The starting design was a 63-residue minibinder modeled against a bacterial prolyl-tRNA synthetase associated domain-containing protein, with one strand lying along a strand of the target and a helix alongside. All structures and binding outcomes here are computer predictions, not measurements.

Target: MTLETPPESQIDWPPLPTPAGALFAILADLGISYVLYHHRPVFTVEESLDIERGMPGAHCRNLFVRDKKGAMFLVVARNETAIDLKKLADMLSCGRLSFGSPDRLWAYLGVRPGSVCPFAIVNDRARQVRIVLDRSMMDYETVNYHPMENHMTIGLSPRDLLTYIRHADHEPQILDLTPAAPDESEN

Starting binder: MRIVPIRGLVVIFLVDSDDEEVLREVEEGMREAKRSGRKPVIELPVEPESARKIRRRLEKFLR

Backbone model:
């Protein structure tokens, strides 16, 4: 049964359960240092990416994936890390992984596609999503992510990212996703 | 340079210039924040080139 297209004026995007301002309050209460970059929103997607490319530190992909049994993962990996979902499933001891839908992303992590970030794990209050960190990003002094909203970027230390994730009642799993020798990548 | 009110355990530095005199002022403020047991946060409402320069100068205070 094909339904009519919903009216554009009815509702496109519900409010974020944790907007950037609320995230900044959490970081401040935890005593976490960060650098906040503002960039133009709206018609400036290319400008946003250009600004992010100029920011020191690691830049990451944030993948929301699941298996058929309902195991869900938020995987945070450096852009340069090759992600093989079959290899990852073996490492996580779960079934075959596929990308979660935008609707599931919103339901469990409260962010839109394009704004996925590790900070969104705070919205998973039932602890249904396991957060997985690429070990290679932990070697950087700074890691960069959108703070729930894609017109801003914050850079913070990997150690402070772990503090935040644990504050959100999650224990991050740090995996070596790099196919090459890890001892050369630790420097 | 603009210092925003303390929020929890941090001091927020809004740095809108890469002028040497401004950066020295910011560095001194960041040293004082650390001596008082607070962590610095930097907000950079500047062009990307200036943001990169400021970030490199101040990164030692971010650990």
């Amino acid at each position: 049964m094909t339904l009519e297209t919903p009216p554009e004026s009815q509702i496109d995007w519900p409010p974020l359960p944790t907007p950037a301002g609320a995230l900044f309050a959490i970081l401040a209460d935890l005593g976490i240092s960060y650098v906040l970059y503002h960039h133009r929103p709206v018609f400036t997607v290319e400008e946003s990416l250009d600004i992010e490319r100029g920011m020191p530190g690691a830049h990451c992909r944030n993948l929301f994936v699941r298996d058929k049994k309902g195991a869900m993962f938020l995987v945070v990996a450096r852009n340069e890390t090759a992600i093989d979902l079959k290899k990852l499933a073996d490492m996580l001891s779960c079934g075959r992984l596929s990308f979660g839908s935008p609707d599931r992303l919103w339901a469990y992590l409260g962010v839109r596609p394009g704004s996925v970030c590790p900070f969104a794990i705070v919205n998973d209050r039932a602890r249904q999503v396991r957060i997985v960190l690429d070990r290679s990003m932990m070697d950087y002094e700074t890691v960069n992510y959108h703070p729930m909203e894609n017109h801003m970027t914050i850079g913070l230390s990997p150690r402070d990212l772990l503090t935040y994730i644990r504050h959100a009642d999650h224990e991050p799993q740090i995996l070596d996703l790099t196919p090459a020798a890890p001892d050369e990548s630790e420097n | 340079m603009r210092i925003v009110p303390i929020r929890g355990l941090v001091v927020i530095f809004l740095v809108d210039s890469d002028d040497e005199e401004v950066l020295r002022e910011v560095e001194e403020g960041m040293r004082e924040a650390k001596r008082s047991g607070r962590k610095p946060v930097i907000e950079l409402p500047v062009e990307p080139e200036s943001a990169r320069k400021i970030r490199r100068r101040l990164e030692k205070f971010l650990r």

Binder Ile42 and Leu44, in and just after the second strand, made backbone hydrogen bonds to target Tyr34 and Leu36. From the binder's second helix, Ala51 rested on target Tyr37, Arg52 on Gly54, and Arg55 on Val35 and Pro56. Binder Arg7, Leu9 and Val10 covered the target around Ala28 and Gly31. Each variant was built on the incumbent, the best design up to that point, and compared with it.

## Variant 1: Pro48Leu

The Pro48Leu change was predicted to help binding greatly. Binder Pro48, in the second helix, had only grazed target Ile51, whereas leucine settled against it. The longer hydrophobic side chain probably buried more of this greasy spot, outweighing the loss of contacts from binder Lys39 to target Gly31 and binder Glu43 to target His38. This variant became the incumbent.

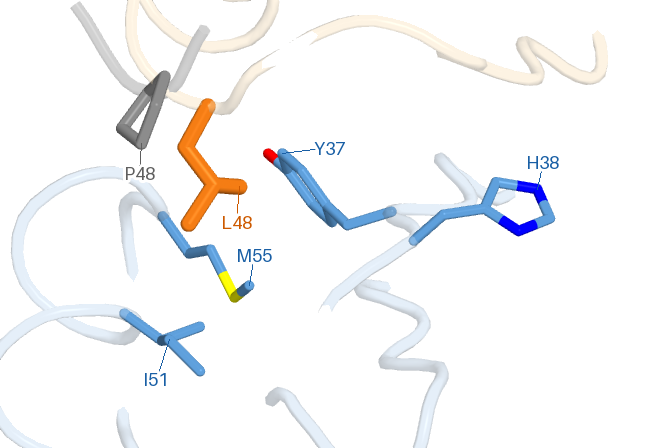
Pro48Leu near target Tyr37, Ile51 and Met55, with the old side chain gray, the new one orange and target residues blue. In every panel, a dashed line is a polar contact in that particular model; some don't hold up in repeat predictions, and the text doesn't count them.

## Variant 2: Leu48Asp, Arg63Glu

The modeled complex suggested that Leu48Asp with Arg63Glu loosened binding severely. No reliable pose emerged, so only the old contacts offered clues. Aspartate put a charge where leucine had covered target Ile51, and glutamate replaced the C-terminal arginine that formed a salt bridge with target Glu141. Either could have been costly, and neither was kept.

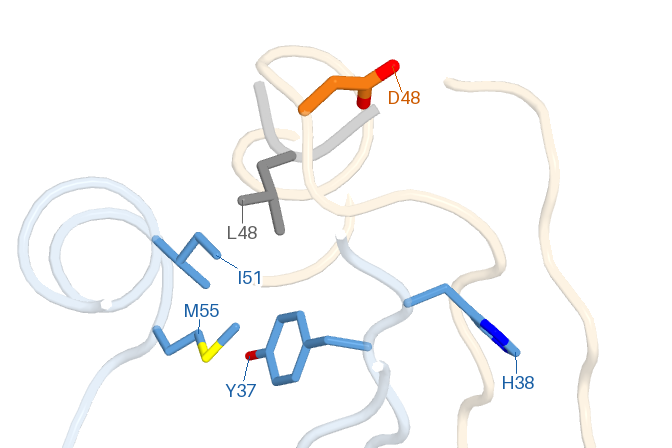
Leu48Asp overlaid on the earlier pose, near target Tyr37, Ile51 and Met55.

## Variant 3: Leu9Phe, Ile42Arg, Leu48Met

Between the incumbent and the variant with Leu9Phe, Ile42Arg and Leu48Met, the better predicted binder was the incumbent, by far. The variant could not be placed with confidence. Binder Leu9 had touched target Gly31, Ile42 had lain on target Val35, and Leu48 on target Ile51. A charged arginine against valine looked the poorest match, but the effects could not be separated.

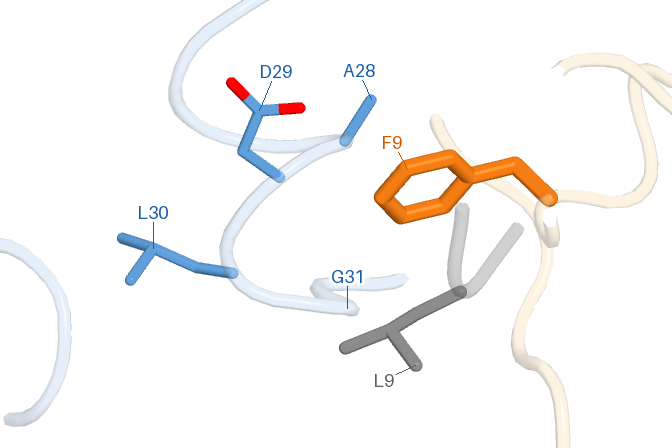
Leu9Phe overlaid on the earlier pose, beside target Ala28 through Gly31.

## Variant 4: Glu43Thr, Arg55Leu

Predicted binding with Glu43Thr and Arg55Leu worsened sharply, and the pose became uncertain. Binder Glu43 had leaned on target Leu36, while Arg55 had covered target Val35 and Pro56 and hydrogen-bonded to Thr142. Leucine cannot make that side-chain bond, and threonine has less reach than glutamate, so both were plausible causes.

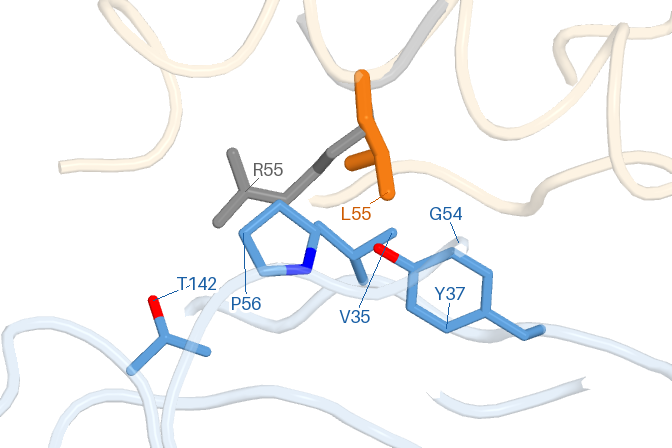
Arg55Leu overlaid on the earlier pose, near target Val35, Pro56 and Thr142.

## Variant 5: Ala51Trp

With Ala51Trp, computed binding suffered badly. The methyl group of binder Ala51 had sat directly against target Tyr37, and the tryptophan variant found no dependable pose. The likely reason was that the helix passed too close to the tyrosine to fit an indole ring.

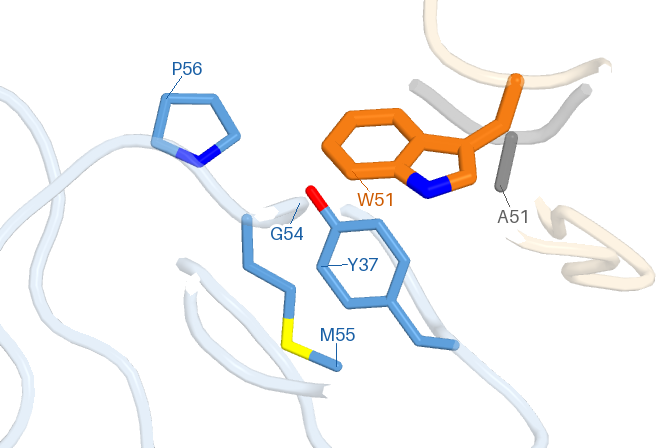
Ala51Trp near target Tyr37, Gly54, Met55 and Pro56.

## Variant 6: Lys39Arg, Ile42Leu

Together, Lys39Arg and Ile42Leu were predicted to help binding. Binder Lys39, in the second strand, had merely brushed target Gly31 and Ser33. Arginine lay against Ser33, hydrogen-bonded to the Gly31 backbone and formed a salt bridge with target Asp160, as its broad guanidinium group is well suited to do.

Binder Leu42 preserved isoleucine's backbone bonds to target Tyr34 and Leu36 and its contact with Val35. The new contacts pointed to arginine, though it was not tested alone. Both mutations were carried forward.

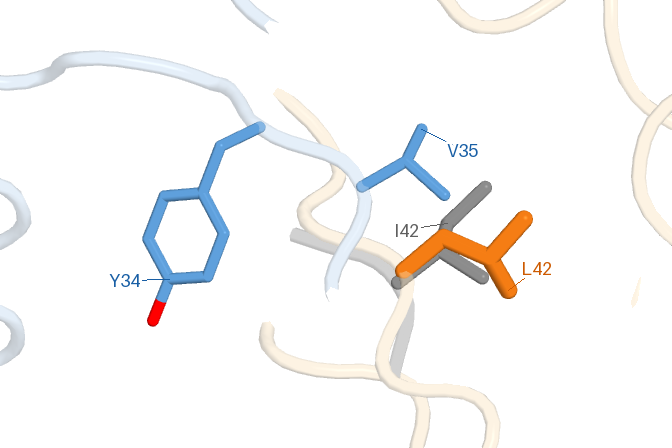
Ile42Leu beside target Tyr34 and Val35.

## Variant 7: Leu62Met

The model suggested that Leu62Met tightened binding. Near the end of the second helix, binder Leu62 had lightly touched target Ser33 and Val35, and methionine added only a glancing contact with Tyr34. Farther away, binder Arg52 gained a hydrogen bond to the backbone of target Ile51 and a contact with target Arg53. The flexible methionine may have let the helix settle differently, since its own contacts explained little. It joined the incumbent.

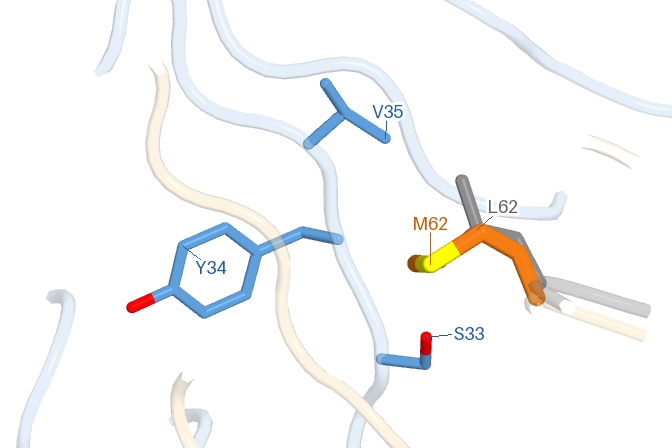
Leu62Met beside target Ser33, Tyr34 and Val35.

## Variant 8: Ala51Ser, Met62Thr, Arg63Lys

Set against a variant carrying Ala51Ser, Met62Thr and Arg63Lys, the incumbent was expected to bind much better. The variant's placement was unreliable. Serine brought a hydroxyl to the contact with target Tyr37, threonine put a short, β-branched residue in the helix, and lysine altered the salt-bridge partner of target Glu141. Any of these could have contributed.

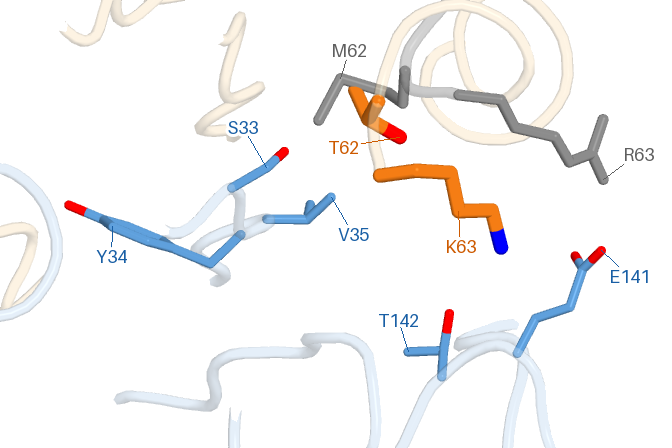
Met62Thr and Arg63Lys overlaid on the earlier pose, near target Ser33, Val35 and Glu141.

## Variant 9: Leu44Asp, Arg52Gln

Modeled binding with Leu44Asp and Arg52Gln fell steeply, leaving no trustworthy pose. Binder Leu44 had bonded to the backbone of target Leu36 and rested on Tyr37, a hydrophobic contact poorly suited to aspartate. Binder Arg52 had hydrogen-bonded to the backbone of target Asp50, Ile51 and Arg53. The shorter, neutral glutamine probably could not reproduce that network.

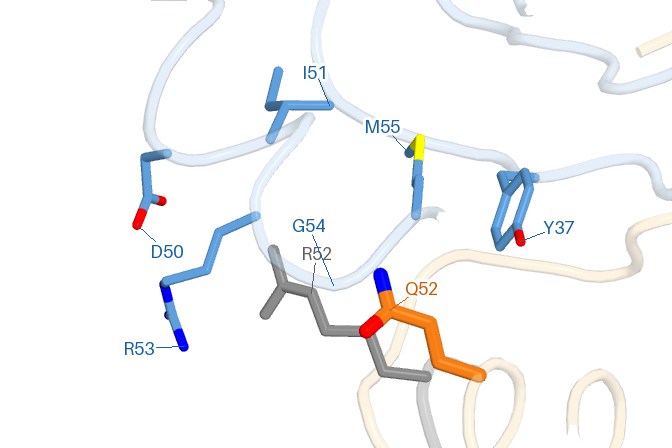
Arg52Gln overlaid on the earlier pose, near target Asp50, Ile51 and Arg53.

## Variant 10: Pro40Met, Val41Trp, Pro45His

Under Pro40Met, Val41Trp and Pro45His, predicted binding suffered heavily, and no convincing complex formed. The backbone of binder Pro40 had hydrogen-bonded to target Ser33, Val41 had lain on target Tyr34, and Pro45 had skimmed target His38. Removing both prolines may have loosened the pairing strand, or tryptophan may have crowded it.

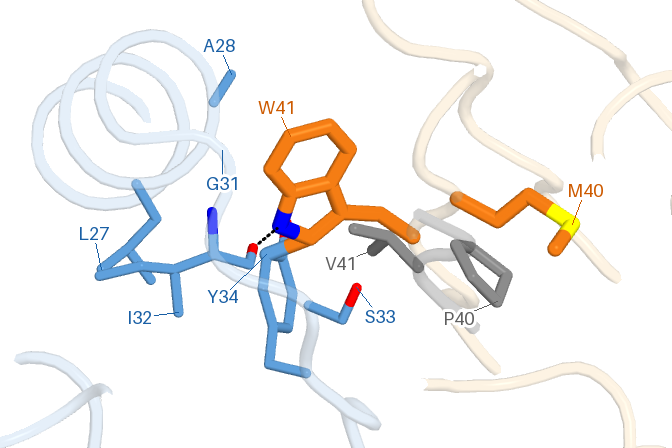
Val41Trp and Pro40Met near target Gly31, Ser33 and Tyr34.

## Variant 11: Arg39Gln, Glu43Gln

The combination of Arg39Gln and Glu43Gln was computed to hurt binding substantially, with the pose left unresolved. Glutamine at binder position 39 could not form a salt bridge with target Asp160. Glu43Gln roughly preserved the shape that had touched target Leu36, making the lost arginine the likelier cause, though not an isolated one.

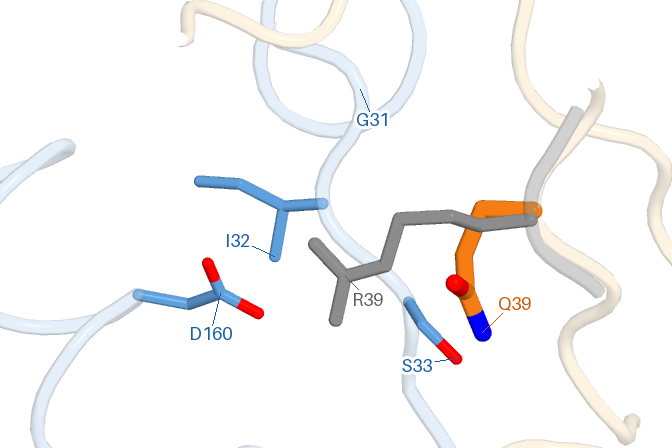
Arg39Gln overlaid on the earlier pose, near target Gly31, Ser33 and Asp160.

## Variant 12: Arg39Trp, Leu42Ile

The modeling indicated that Arg39Trp with Leu42Ile greatly loosened binding, and it gave no firm pose. Isoleucine at binder position 42 had sat comfortably on target Val35 in earlier designs. Suspicion therefore fell on tryptophan, which put a bulky, uncharged ring where arginine had engaged target Gly31, Ser33 and Asp160.

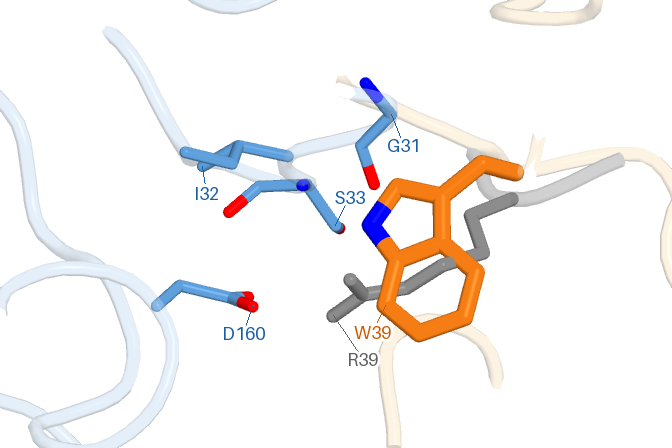
Arg39Trp overlaid on the earlier pose, near target Gly31, Ser33 and Asp160.

## Variant 13: Leu9His, Pro40Lys, Glu49Met

Of the variant with Leu9His, Pro40Lys and Glu49Met and the incumbent, the latter was the far better predicted binder. The variant did not dock convincingly. Binder Leu9 had touched target Gly31, Pro40 had bonded through its backbone to target Ser33, and Glu49 had no consistent partner. Losing proline's rigidity may have mattered, but the contacts did not settle it.

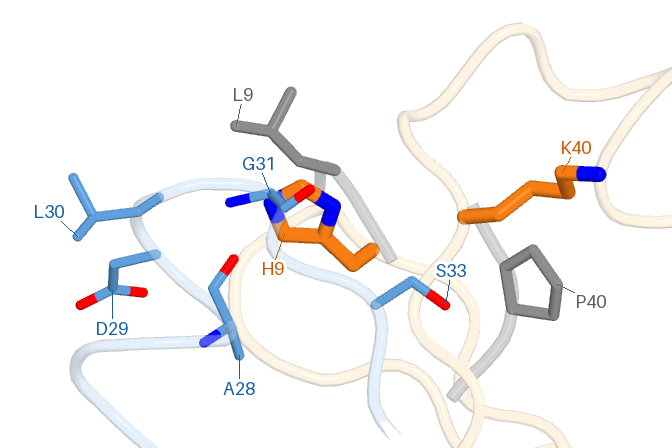
Leu9His and Pro40Lys overlaid on the earlier pose, near target Ala28, Gly31 and Ser33.

## Variant 14: Ala51Gln

Predicted binding with Ala51Gln worsened greatly. The pose shifted, and glutamine made no lasting contact in place of alanine's with target Tyr37. Binder Leu48 also lost its contact with Tyr37, and binder Arg52 lost its bonds to the backbone of target Ile51 and Arg53. As with tryptophan, a larger side chain apparently could not fit where the helix met the target.

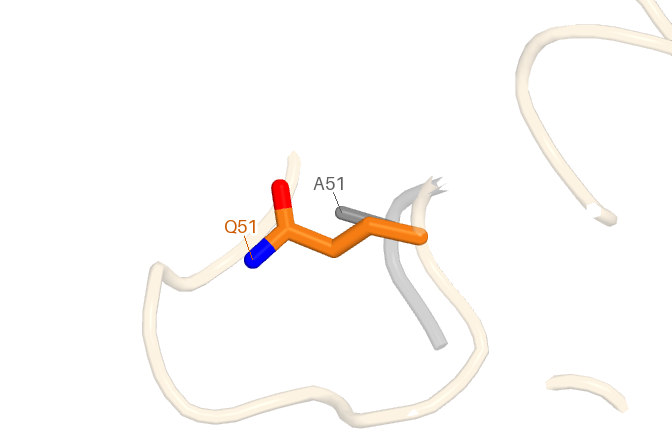
Ala51Gln, with the previous binder overlaid on the new pose and no target residue near enough to draw.

## Variant 15: Val10Thr

With Val10Thr, modeled binding suffered severely. Binder Val10, in the first strand, had touched target Ala28 and Gly31, but threonine retained only Gly31, and binder Arg52 lost its contact with target Arg53. Threonine is nearly valine's shape, with a hydroxyl replacing a methyl, so this spot probably needed a nonpolar surface.

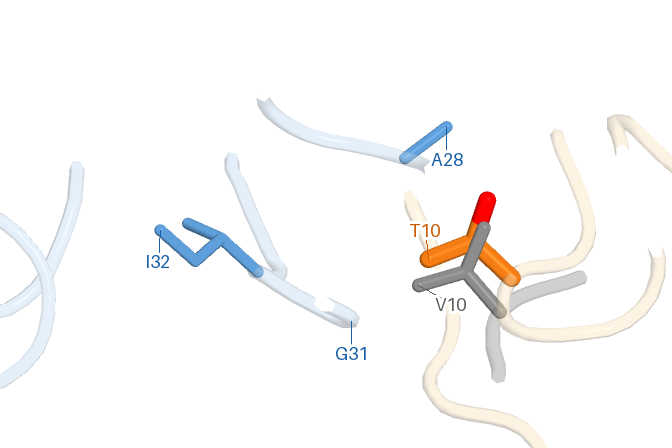
Val10Thr beside target Ala28, Gly31 and Ile32.

## Variant 16: Ile6Arg, Leu9Lys, Arg55His

Combined, Ile6Arg, Leu9Lys and Arg55His were predicted to help binding. Binder position 6 had no stable target contact before or after, and Lys9 touched target Gly31 as leucine had. In the incumbent, binder Arg55 had covered target Val35 and Pro56 and hydrogen-bonded to Tyr37. Histidine kept all of that and also nestled against Tyr37. Its compact, polar ring may have suited the site, though credit could not be assigned to one mutation. All three were kept.

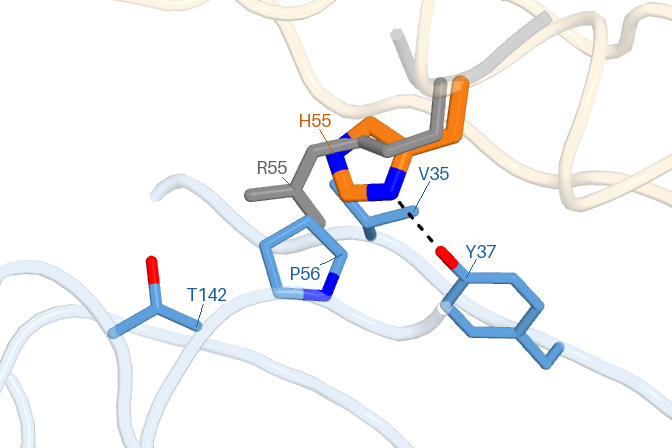
Arg55His near target Val35, Tyr37, Pro56 and Thr142.

## The resulting design

Variant 16 was the best overall, with a confidently modeled interface and far better predicted binding than the start. It carried Ile6Arg, Leu9Lys, Lys39Arg, Ile42Leu, Pro48Leu, Arg55His and Leu62Met.

Final binder: MRIVPRRGKVVIFLVDSDDEEVLREVEEGMREAKRSGRRPVLELPVELESARKIHRRLEKFMR

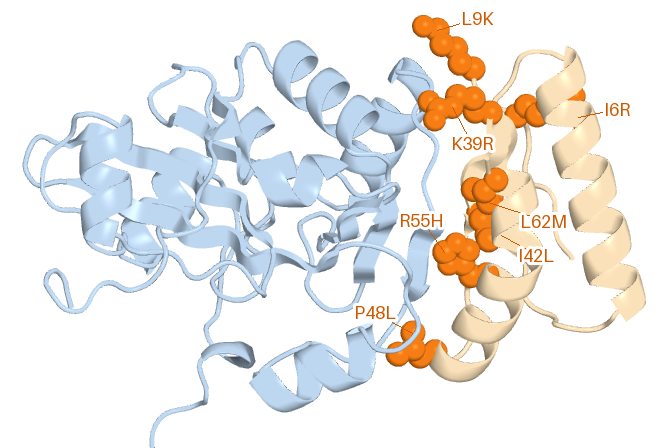
The whole final complex, with the target pale blue, the binder pale orange and side chains changed from the start as orange spheres.

The predictions favored a binder whose residues 40 to 44 paired with target Ser33 through Leu36, with hydrophobic side chains at 41, 42 and 44 covering target Tyr34, Val35 and Tyr37. Along the helix, they favored leucine at 48 on target Ile51, a small alanine at 51 against Tyr37, and methionine over leucine at 62. Nonpolar Val10 suited target Ala28.

The preferred designs also had polar anchors: binder Arg39 to target Asp160, Arg52 to the backbone around target Ile51, His55 to target Tyr37, and Arg63 to target Glu141. The clearest things to avoid were bulk at binder position 51 and a hydroxyl at 10. Charges on the hydrophobic contacts, replacing Pro40, and losing the arginines at 39, 52 or 63 also looked unfavorable, although those changes were only tried alongside others.